# Reshaping a nanobody against a winged helix regulator

A helical arginine, its long, positively charged side chain set beside an aspartate, marked the site studied here. The target was a winged helix-turn-helix transcriptional regulator from Peribacillus faecalis, and the binder was a nanobody. All structures and effects on binding were computed, and none was measured.

Target sequence: MKDKDFADAASLFKALSDPTRVKIAYLLTIKEQCVCDVAEVAEVSTATASHHLRLLRDIGIASYRKRGKQAFYCIMDETIKQLLNLTIEEKVGEQR

Starting nanobody: QVQLVESGGGLVQPGGSLRLSCAASGFTGYNNILGWFRQDPGKEREFVAALDSRSGKAAYADSVKGRFTISRDNAKNTLYLQMNNPKPEDTAVYYCARLGGGLNPTDPDYVDYWGQGTQVTVSS

Here is the predicted structure of the unmutated complex.
């Protein structure tokens, strides 16, 4: 176990500490999307969506692909997908 | 600020060796997949090798397996391509790349950052 592993994990959690950015990240686990589609579904401006998408890309959480004139983003990392699903979806076995 | 700066290109004899370096800066965070692509004039960029910083796993194009080795010096944040036993067909501009996908992308459309390139020429 290395100090770098803890720093990487901390970076992941810091990136997901913003409600808008977490919502965008969750959408990217479902399917590949362009900036406009992300903005529409997340109900934010395209500038806001672009800011969060670039941040997720630069830190290594989201994948980026250019197709013609458009940029597309997705999340393919299974660890990140599992983390988001665990925290966003209601879990069987939790008692109130 | 994200930067990829290649160095170490030049002329090499067949059967010799050459080491390419890529200084990577501005990459903070969860994961970095760094790799090398190469390009002949008039052709698309071709995958050479990639290294996943989290797992340490490397992938290579079939054409270079057993001859080229990708590695990284984490202290210097530098990616290397050791080119042993180069052949004339390895002549190309070599680009350092940050891959936005998982290991084994062969499609340059998955690269989100490119370096400027360094020329490698293997004399015939």
């Amino acid at each position: 176990m290395k100090d770098k592993d803890f720093a990487d994990a901390a970076s992941l959690f810091k990136a997901l500490s913003d409600p808008t950015r977490v919502k965008i990240a969750y959408l990217l686990t479902i399917k590949e999307q362009c900036v406009c589609d992300v903005a529409e579904v997340a109900e934010v401006s395209t500038a806001t969506a672009s800011h969060h998408l670039r941040l997720l890309r630069d830190i290594g959480i989201a994948s980026y692909r250019k197709r013609g004139k458009q940029a597309f983003y997705c999340i393919m990392d299974e660890t990140i997908k599992q983390l988001l699903n665990l925290t966003i979806e209601e879990k069987v076995g939790e008692q109130r | 600020q994200v930067q990829l700066v290649e160095s170490g290109g030049g002329l090499v004899q067949p059967g010799g060796s050459l080491r390419l370096s890529c200084a990577a800066s501005g990459f903070t965070g969860y994961n970095n997949i760094l790799g090398w692509f190469r390009q002949d004039p008039g052709k698309e960029r071709e995958f050479v090798a990639a290294l996943d910083s989290r797992s340490g796993k490397a992938a290579y194009a079939d054409s270079v397996k057993g001859r080229f080795t990708i590695s990284r010096d984490n202290a210097k944040n530098t990616l290397y391509l050791q080119m042993n036993n180069p052949k004339p067909e390895d002549t190309a501009v070599y680009y350092c790349a940050r891959l936005g996908g998982g290991l084994n992308p062969t499609d340059p459309d998955y690269v989100d950052y490119w370096g400027q390139g360094t020329q490698v020429t293997v004399s015939s």

Numbering runs sequentially along each chain, without an antibody scheme. Initially, the nanobody's CDR1 loop lay against target Leu12, Ile59 and Ile80, while CDR3 reached helical Arg57 and Asp58 and the strand from Ser63 to Lys66. Every change was in the nanobody, and each candidate was built from and compared with the best design so far.

## Asn32Tyr and Tyr110Trp

Asn32 in CDR1 had no steady contact, while Tyr110 in CDR3 packed against and hydrogen-bonded to target Arg65. The variant was predicted to bind about as strongly, so the starting design stayed.

Tyr32 found no partner, but the larger Trp110 ring covered target Ser63, Tyr64, Arg65 and Cys74. Losing the Arg65 hydrogen bond, and a backbone bond from binder Asp109 to target Lys66, may have offset this broader packing.

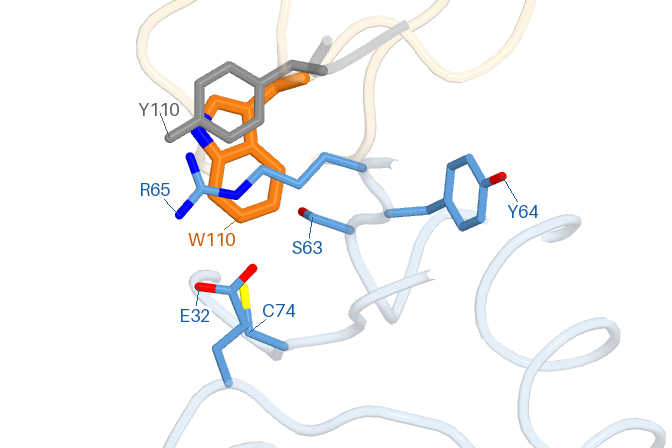
Tyr110Trp near target Ser63, Tyr64, Arg65 and Cys74, with the old side chain gray, the new one orange and target residues blue. Dashes in these pictures mark polar contacts in a single prediction; only those that persist from model to model count as bonds in the text.

## Asn31Asp, Gly101Asn and Tyr113Val

Asn31 shared a backbone hydrogen bond with target Ile59, Gly101 grazed Ser63, and Tyr113 hydrogen-bonded to Arg57 and Asp58. The changes were expected to weaken the complex and were dropped.

No reliable placement emerged. Valine lacks tyrosine's reach and hydroxyl, making it a plausible but unisolated cause.

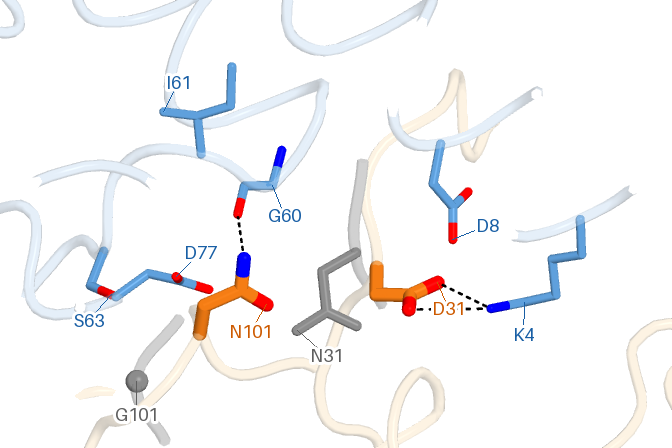
Gly101Asn and Asn31Asp near target Gly60, Ser63 and Asp77.

## Asp52Glu and Ser53Asn

In CDR2, Asp52 had no steady partner and Ser53 only brushed target Lys4. Predicted binding improved, and both changes were carried forward.

Neither new residue added a contact, so the gain had no direct explanation. Farther away, binder Arg98 now packed against target Asp58, and binder Tyr113 against target Arg57.

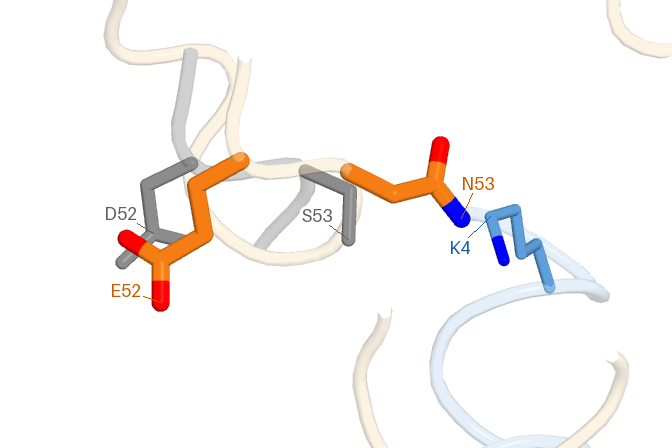
Ser53Asn and Asp52Glu beside target Lys4.

## Tyr30Trp, Arg54Lys and Gly100Phe

Tyr30 rested on target Leu12, Ile61 and Ile80. The nanobody's Arg54 formed a salt bridge with target Asp8, and Gly100 bonded to the backbone of target Tyr64. The variant was predicted to bind less strongly and was set aside.

Its position was uncertain. Lysine preserved the charge, but either enlarged residue could have crowded the interface.

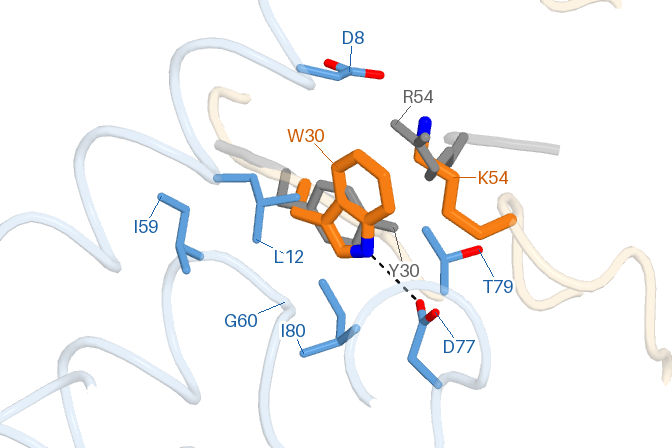
Tyr30Trp and Arg54Lys near target Asp8, Leu12, Ile59 and Ile80.

## Arg54Asn, Gly100Leu and Tyr110Leu

Binder Arg54 and Gly100 again held target Asp8 and Tyr64, while Tyr110 lay against Arg65. The changes were expected to weaken the complex greatly and were discarded.

The model could not settle on an arrangement. Losing a charge, losing a flat ring or adding bulk at the glycine could each have contributed.

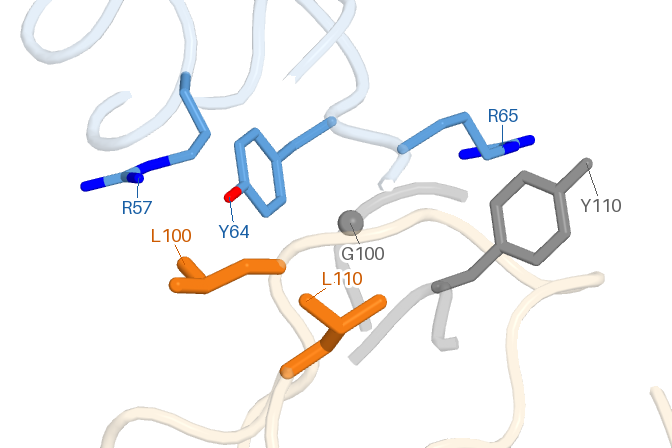
Gly100Leu and Tyr110Leu near target Arg57, Tyr64 and Arg65.

## Gly29Phe, Gly100Ser and Asp112Gly

Gly29 skimmed target Asp8, Ser11 and Ile59, and Gly100 bonded to Tyr64. Asp112 packed against target Arg57 and Tyr64, forming a salt bridge with the arginine. Predicted binding worsened sharply, and nothing was kept.

No dependable complex emerged. Glycine permits close approaches and unusual backbone angles, so replacing two may have distorted the loops, compounding the loss of Asp112's charge.

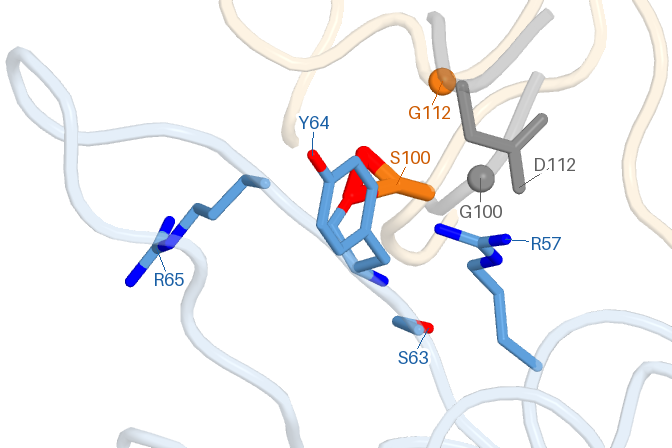
Gly100Ser and Asp112Gly near target Arg57, Ser63, Tyr64 and Arg65.

## Arg98His and Asp109Tyr

Arg98 hydrogen-bonded to the backbone of target Arg57 and Asp58, while Asp109 made a backbone bond with Lys66. The variant was predicted to bind much less strongly and was rejected.

The model gave no trustworthy placement. Histidine, shorter and usually neutral, might not reach the backbone oxygens available to arginine, though Tyr109 could also have been responsible.

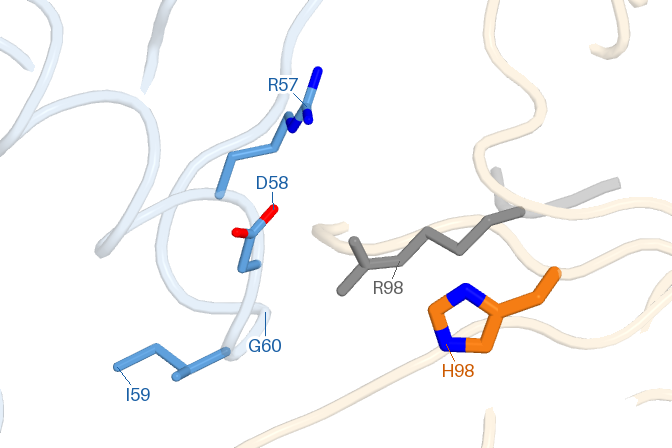
Arg98His beside target Arg57, Asp58, Ile59 and Gly60.

## Gly29Asn and Tyr30Ile

Gly29 lightly touched the target beside Tyr30, which covered Leu12, Ile61 and Ile80. A much weaker complex was expected, so both changes were dropped.

The binding geometry was unresolved. Isoleucine is hydrophobic, but its branched shape may have substituted poorly for a ring, and Asn29 may have lacked room.

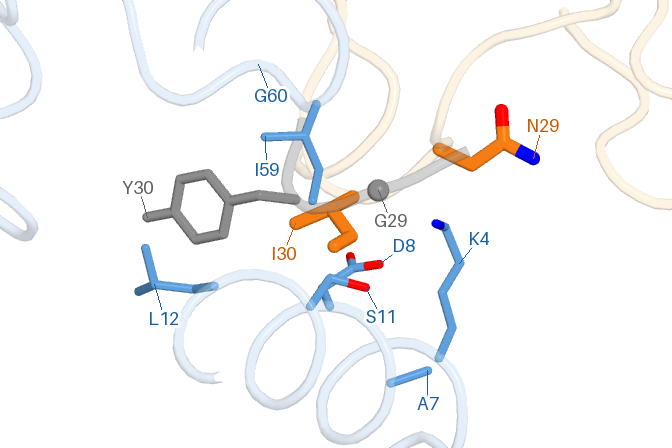
Tyr30Ile and Gly29Asn near target Asp8, Leu12 and Ile59, with the variant laid onto the earlier design's pose.

## Gly29Ala and Gly101Asn

Gly29 grazed target Asp8, Ser11 and Ile59, and Gly101 had no steady contact. Predicted binding worsened, and both glycines stayed.

Ala29 packed against target Ile59, and Asn101 made a backbone hydrogen bond to Ser63, but binder Gly100 lost its bond to target Tyr64. The added contacts may have come at the cost of a shifted loop.

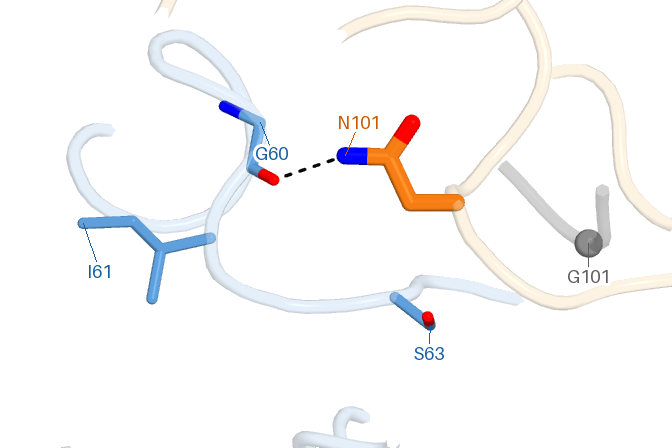
Gly101Asn near target Gly60, Ile61 and Ser63, with the old binder laid onto the new pose.

## Asn31Leu and Tyr113Trp

Asn31 bonded to the backbone of target Ile59 and touched Gly60. Tyr113 both packed against and hydrogen-bonded to target Arg57 and Asp58. The variant was predicted to bind far less strongly and was discarded.

No convincing arrangement was found. Both changes made polar positions more hydrophobic, and tryptophan could not readily mimic tyrosine's hydroxyl.

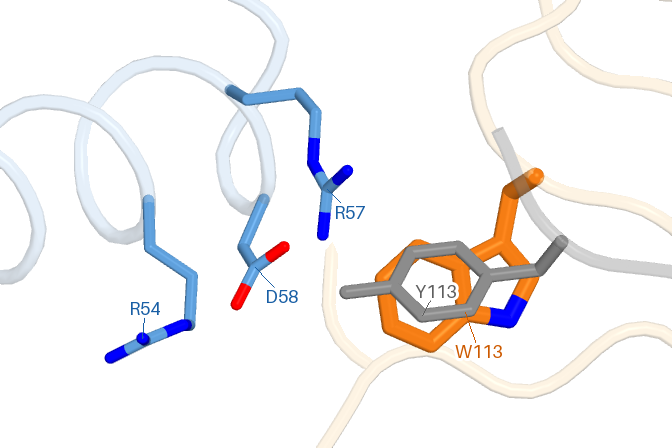
Tyr113Trp beside the target's Arg54, Arg57 and Asp58.

## Gly102Asn and Leu103Val

Neither CDR3 residue had a steady target contact. The pair was expected to strengthen the complex and joined the best design so far.

Asn102 packed against target Asp77, and Val103 brushed Ser63 and Met76, perhaps extending the interface onto that target loop. Binder Gly100 again lost its Tyr64 bond, which was therefore not essential to a favorable prediction.

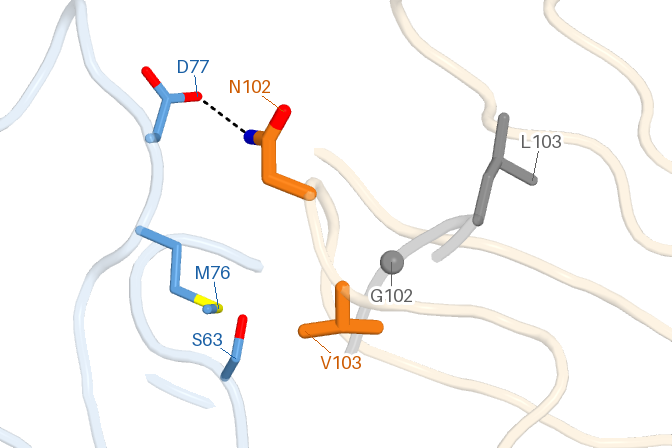
Gly102Asn and Leu103Val near target Ser63, Met76 and Asp77.

## Asn102Tyr and Asp107Asn

Asn102 lay against target Asp77, and Asp107 just reached Arg65. Predicted binding worsened, so neither change was retained.

Tyr102 still packed against Asp77, while Asn107 lost steady contact. Removing a negative charge near the arginine may have mattered, as may the bulkier ring.

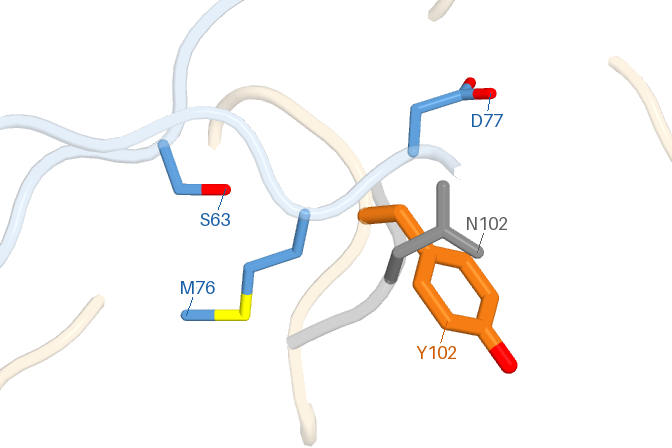
Asn102Tyr near target Ser63, Met76 and Asp77.

## Asn31Asp and Tyr113Phe

Asn31 held the backbone of target Ile59, and Tyr113 hydrogen-bonded to Arg57 and Asp58. The variant was predicted to bind less strongly and was set aside.

Asp31 kept the backbone bond, and binder Asp107 gained a salt bridge with target Arg65. Phe113 packed against Arg57 but made neither hydrogen bond. The missing hydroxyl was a likely cost, though Asp31's new charge could not be excluded.

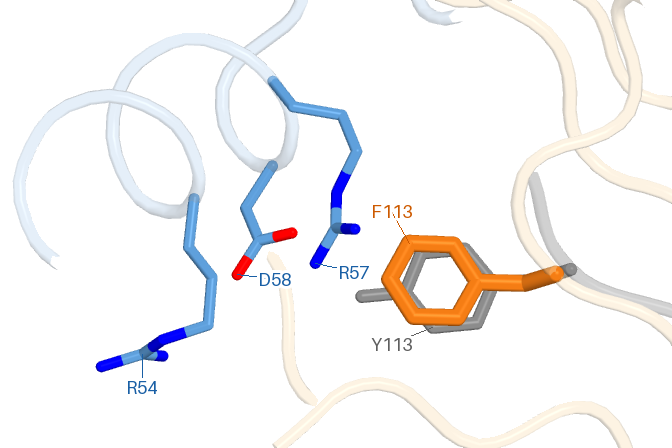
Tyr113Phe beside the target's Arg54, Arg57 and Asp58.

## Asn32Tyr, Asn104Asp and Tyr110Trp

Asn32 and Asn104 had no steady partners, while Tyr110 packed against target Arg65. A stronger complex was expected, and all three changes were carried forward.

Trp110 again spanned target Ser63, Tyr64, Arg65 and Cys74, while Tyr32 and Asp104 made no steady contact. Binder Asp107 formed a salt bridge with Arg65, and binder Asn31 lost its bond to target Ile59. Since Asn32Tyr and Tyr110Trp had earlier been neutral together, the gain may have depended on Asp104 or on the changes accumulated since.

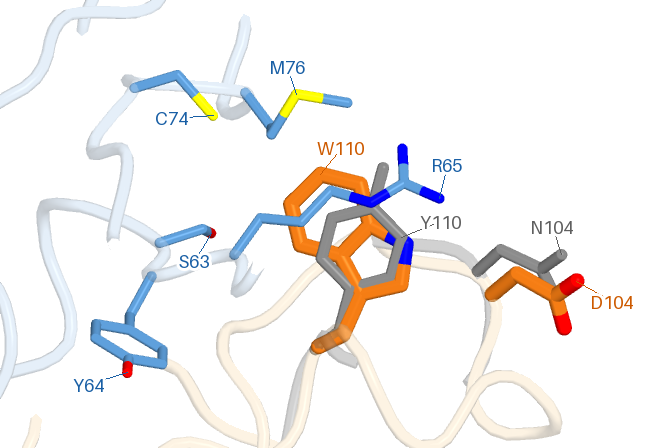
Tyr110Trp and Asn104Asp near target Ser63, Tyr64, Arg65 and Cys74.

## Tyr30Asn, Gly101Asp and Asp112Val

Tyr30 packed against target Asp8, Leu12 and Ile80, Gly101 grazed Ser63 and Met76, and Asp112 lay against Arg57 and Tyr64. Predicted binding worsened greatly, and the candidate was dropped.

Its placement was unreliable. Small, polar asparagine seemed ill suited to the hydrophobic patch, and valine removed a charge beside Arg57.

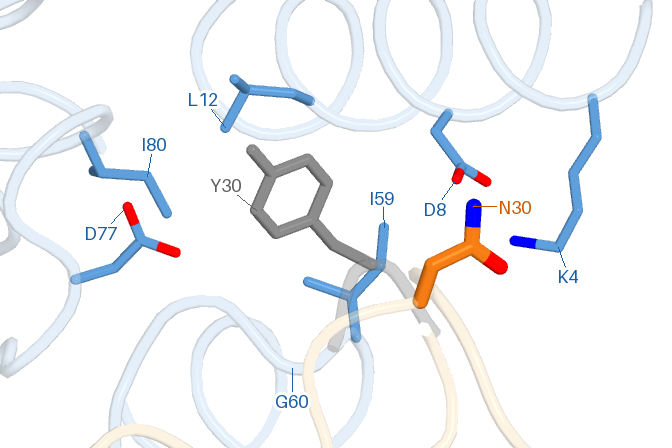
Tyr30Asn near target Asp8, Leu12 and Ile80, with the variant laid onto the earlier design's pose.

## Trp110Glu and Tyr113Lys

Trp110 covered the target's strand surface, and Tyr113 engaged target Arg57 and Asp58. The variant was predicted to bind much less strongly and was rejected.

No credible complex emerged. Although the new charges might have complemented Arg65 and Asp58, neither flexible chain offered a ring's broad face, and Arg57 could have repelled the lysine.

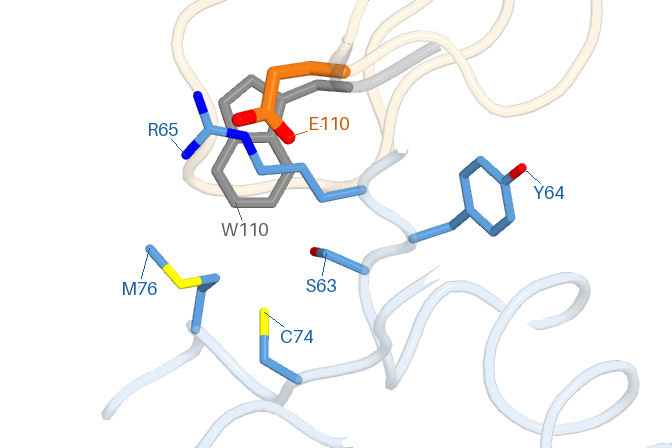
Trp110Glu near target Ser63, Tyr64, Arg65 and Cys74, with the variant laid onto the earlier design's pose.

## Tyr30Phe, Trp110Tyr and Asp112Gly

Tyr30 touched target Asp8, Leu12 and Ile80, Trp110 spanned Ser63 to Arg65 and Cys74, and Asp112 met Arg57 and Tyr64. The changes were expected to weaken the complex and were not kept.

Phe30 retained the hydrophobic contacts but left target Asp8, which also lost its salt bridge with binder Arg54. Tyr110 engaged only Arg65, and Gly112 scarcely reached its former partners. These combined losses probably outweighed the few hydrogen bonds gained.

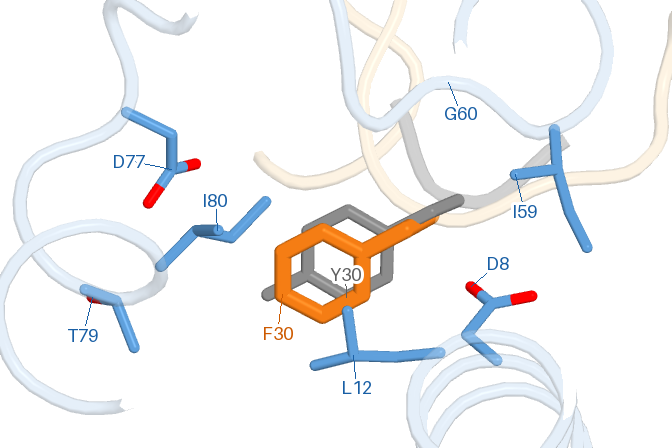
Tyr30Phe near target Asp8, Leu12, Ile59 and Ile80.

## What the predictions favor

The best design overall carried Asn32Tyr, Asp52Glu, Ser53Asn, Gly102Asn, Leu103Val, Asn104Asp and Tyr110Trp. It was predicted to bind far better than the start, with moderate confidence in its interface.

Final nanobody: QVQLVESGGGLVQPGGSLRLSCAASGFTGYNYILGWFRQDPGKEREFVAALENRSGKAAYADSVKGRFTISRDNAKNTLYLQMNNPKPEDTAVYYCARLGGNVDPTDPDWVDYWGQGTQVTVSS

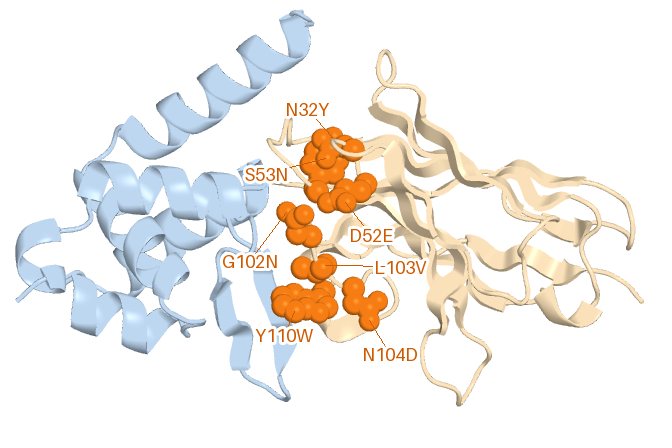
The whole final complex, with the target pale blue, the binder pale orange and side chains that differ from the start as orange spheres.

Because changes always came in groups, preferences at single positions remain inferences. The predictions favored three aromatic residues on the binder: Tyr30 over target Leu12 and Ile80, Trp110 across Ser63, Tyr64, Arg65 and Cys74, and Tyr113 offering its hydroxyl to Arg57 and Asp58.

Charged residues surrounded these rings. Binder Arg54 paired with target Asp8, and binder Arg98 reached the backbone of target Arg57 and Asp58. Binder Asp107 and Asp112 sat beside target Arg65 and Arg57, respectively, while binder Asp109 held the backbone of target Lys66.

The predictions disfavored candidates that replaced the rings with nonaromatic side chains, removed those charges or added side chains at binder Gly29, Gly100 or Gly101. They favored preserving this core while adjusting its margins, in CDR2 and at binder positions 102 to 104.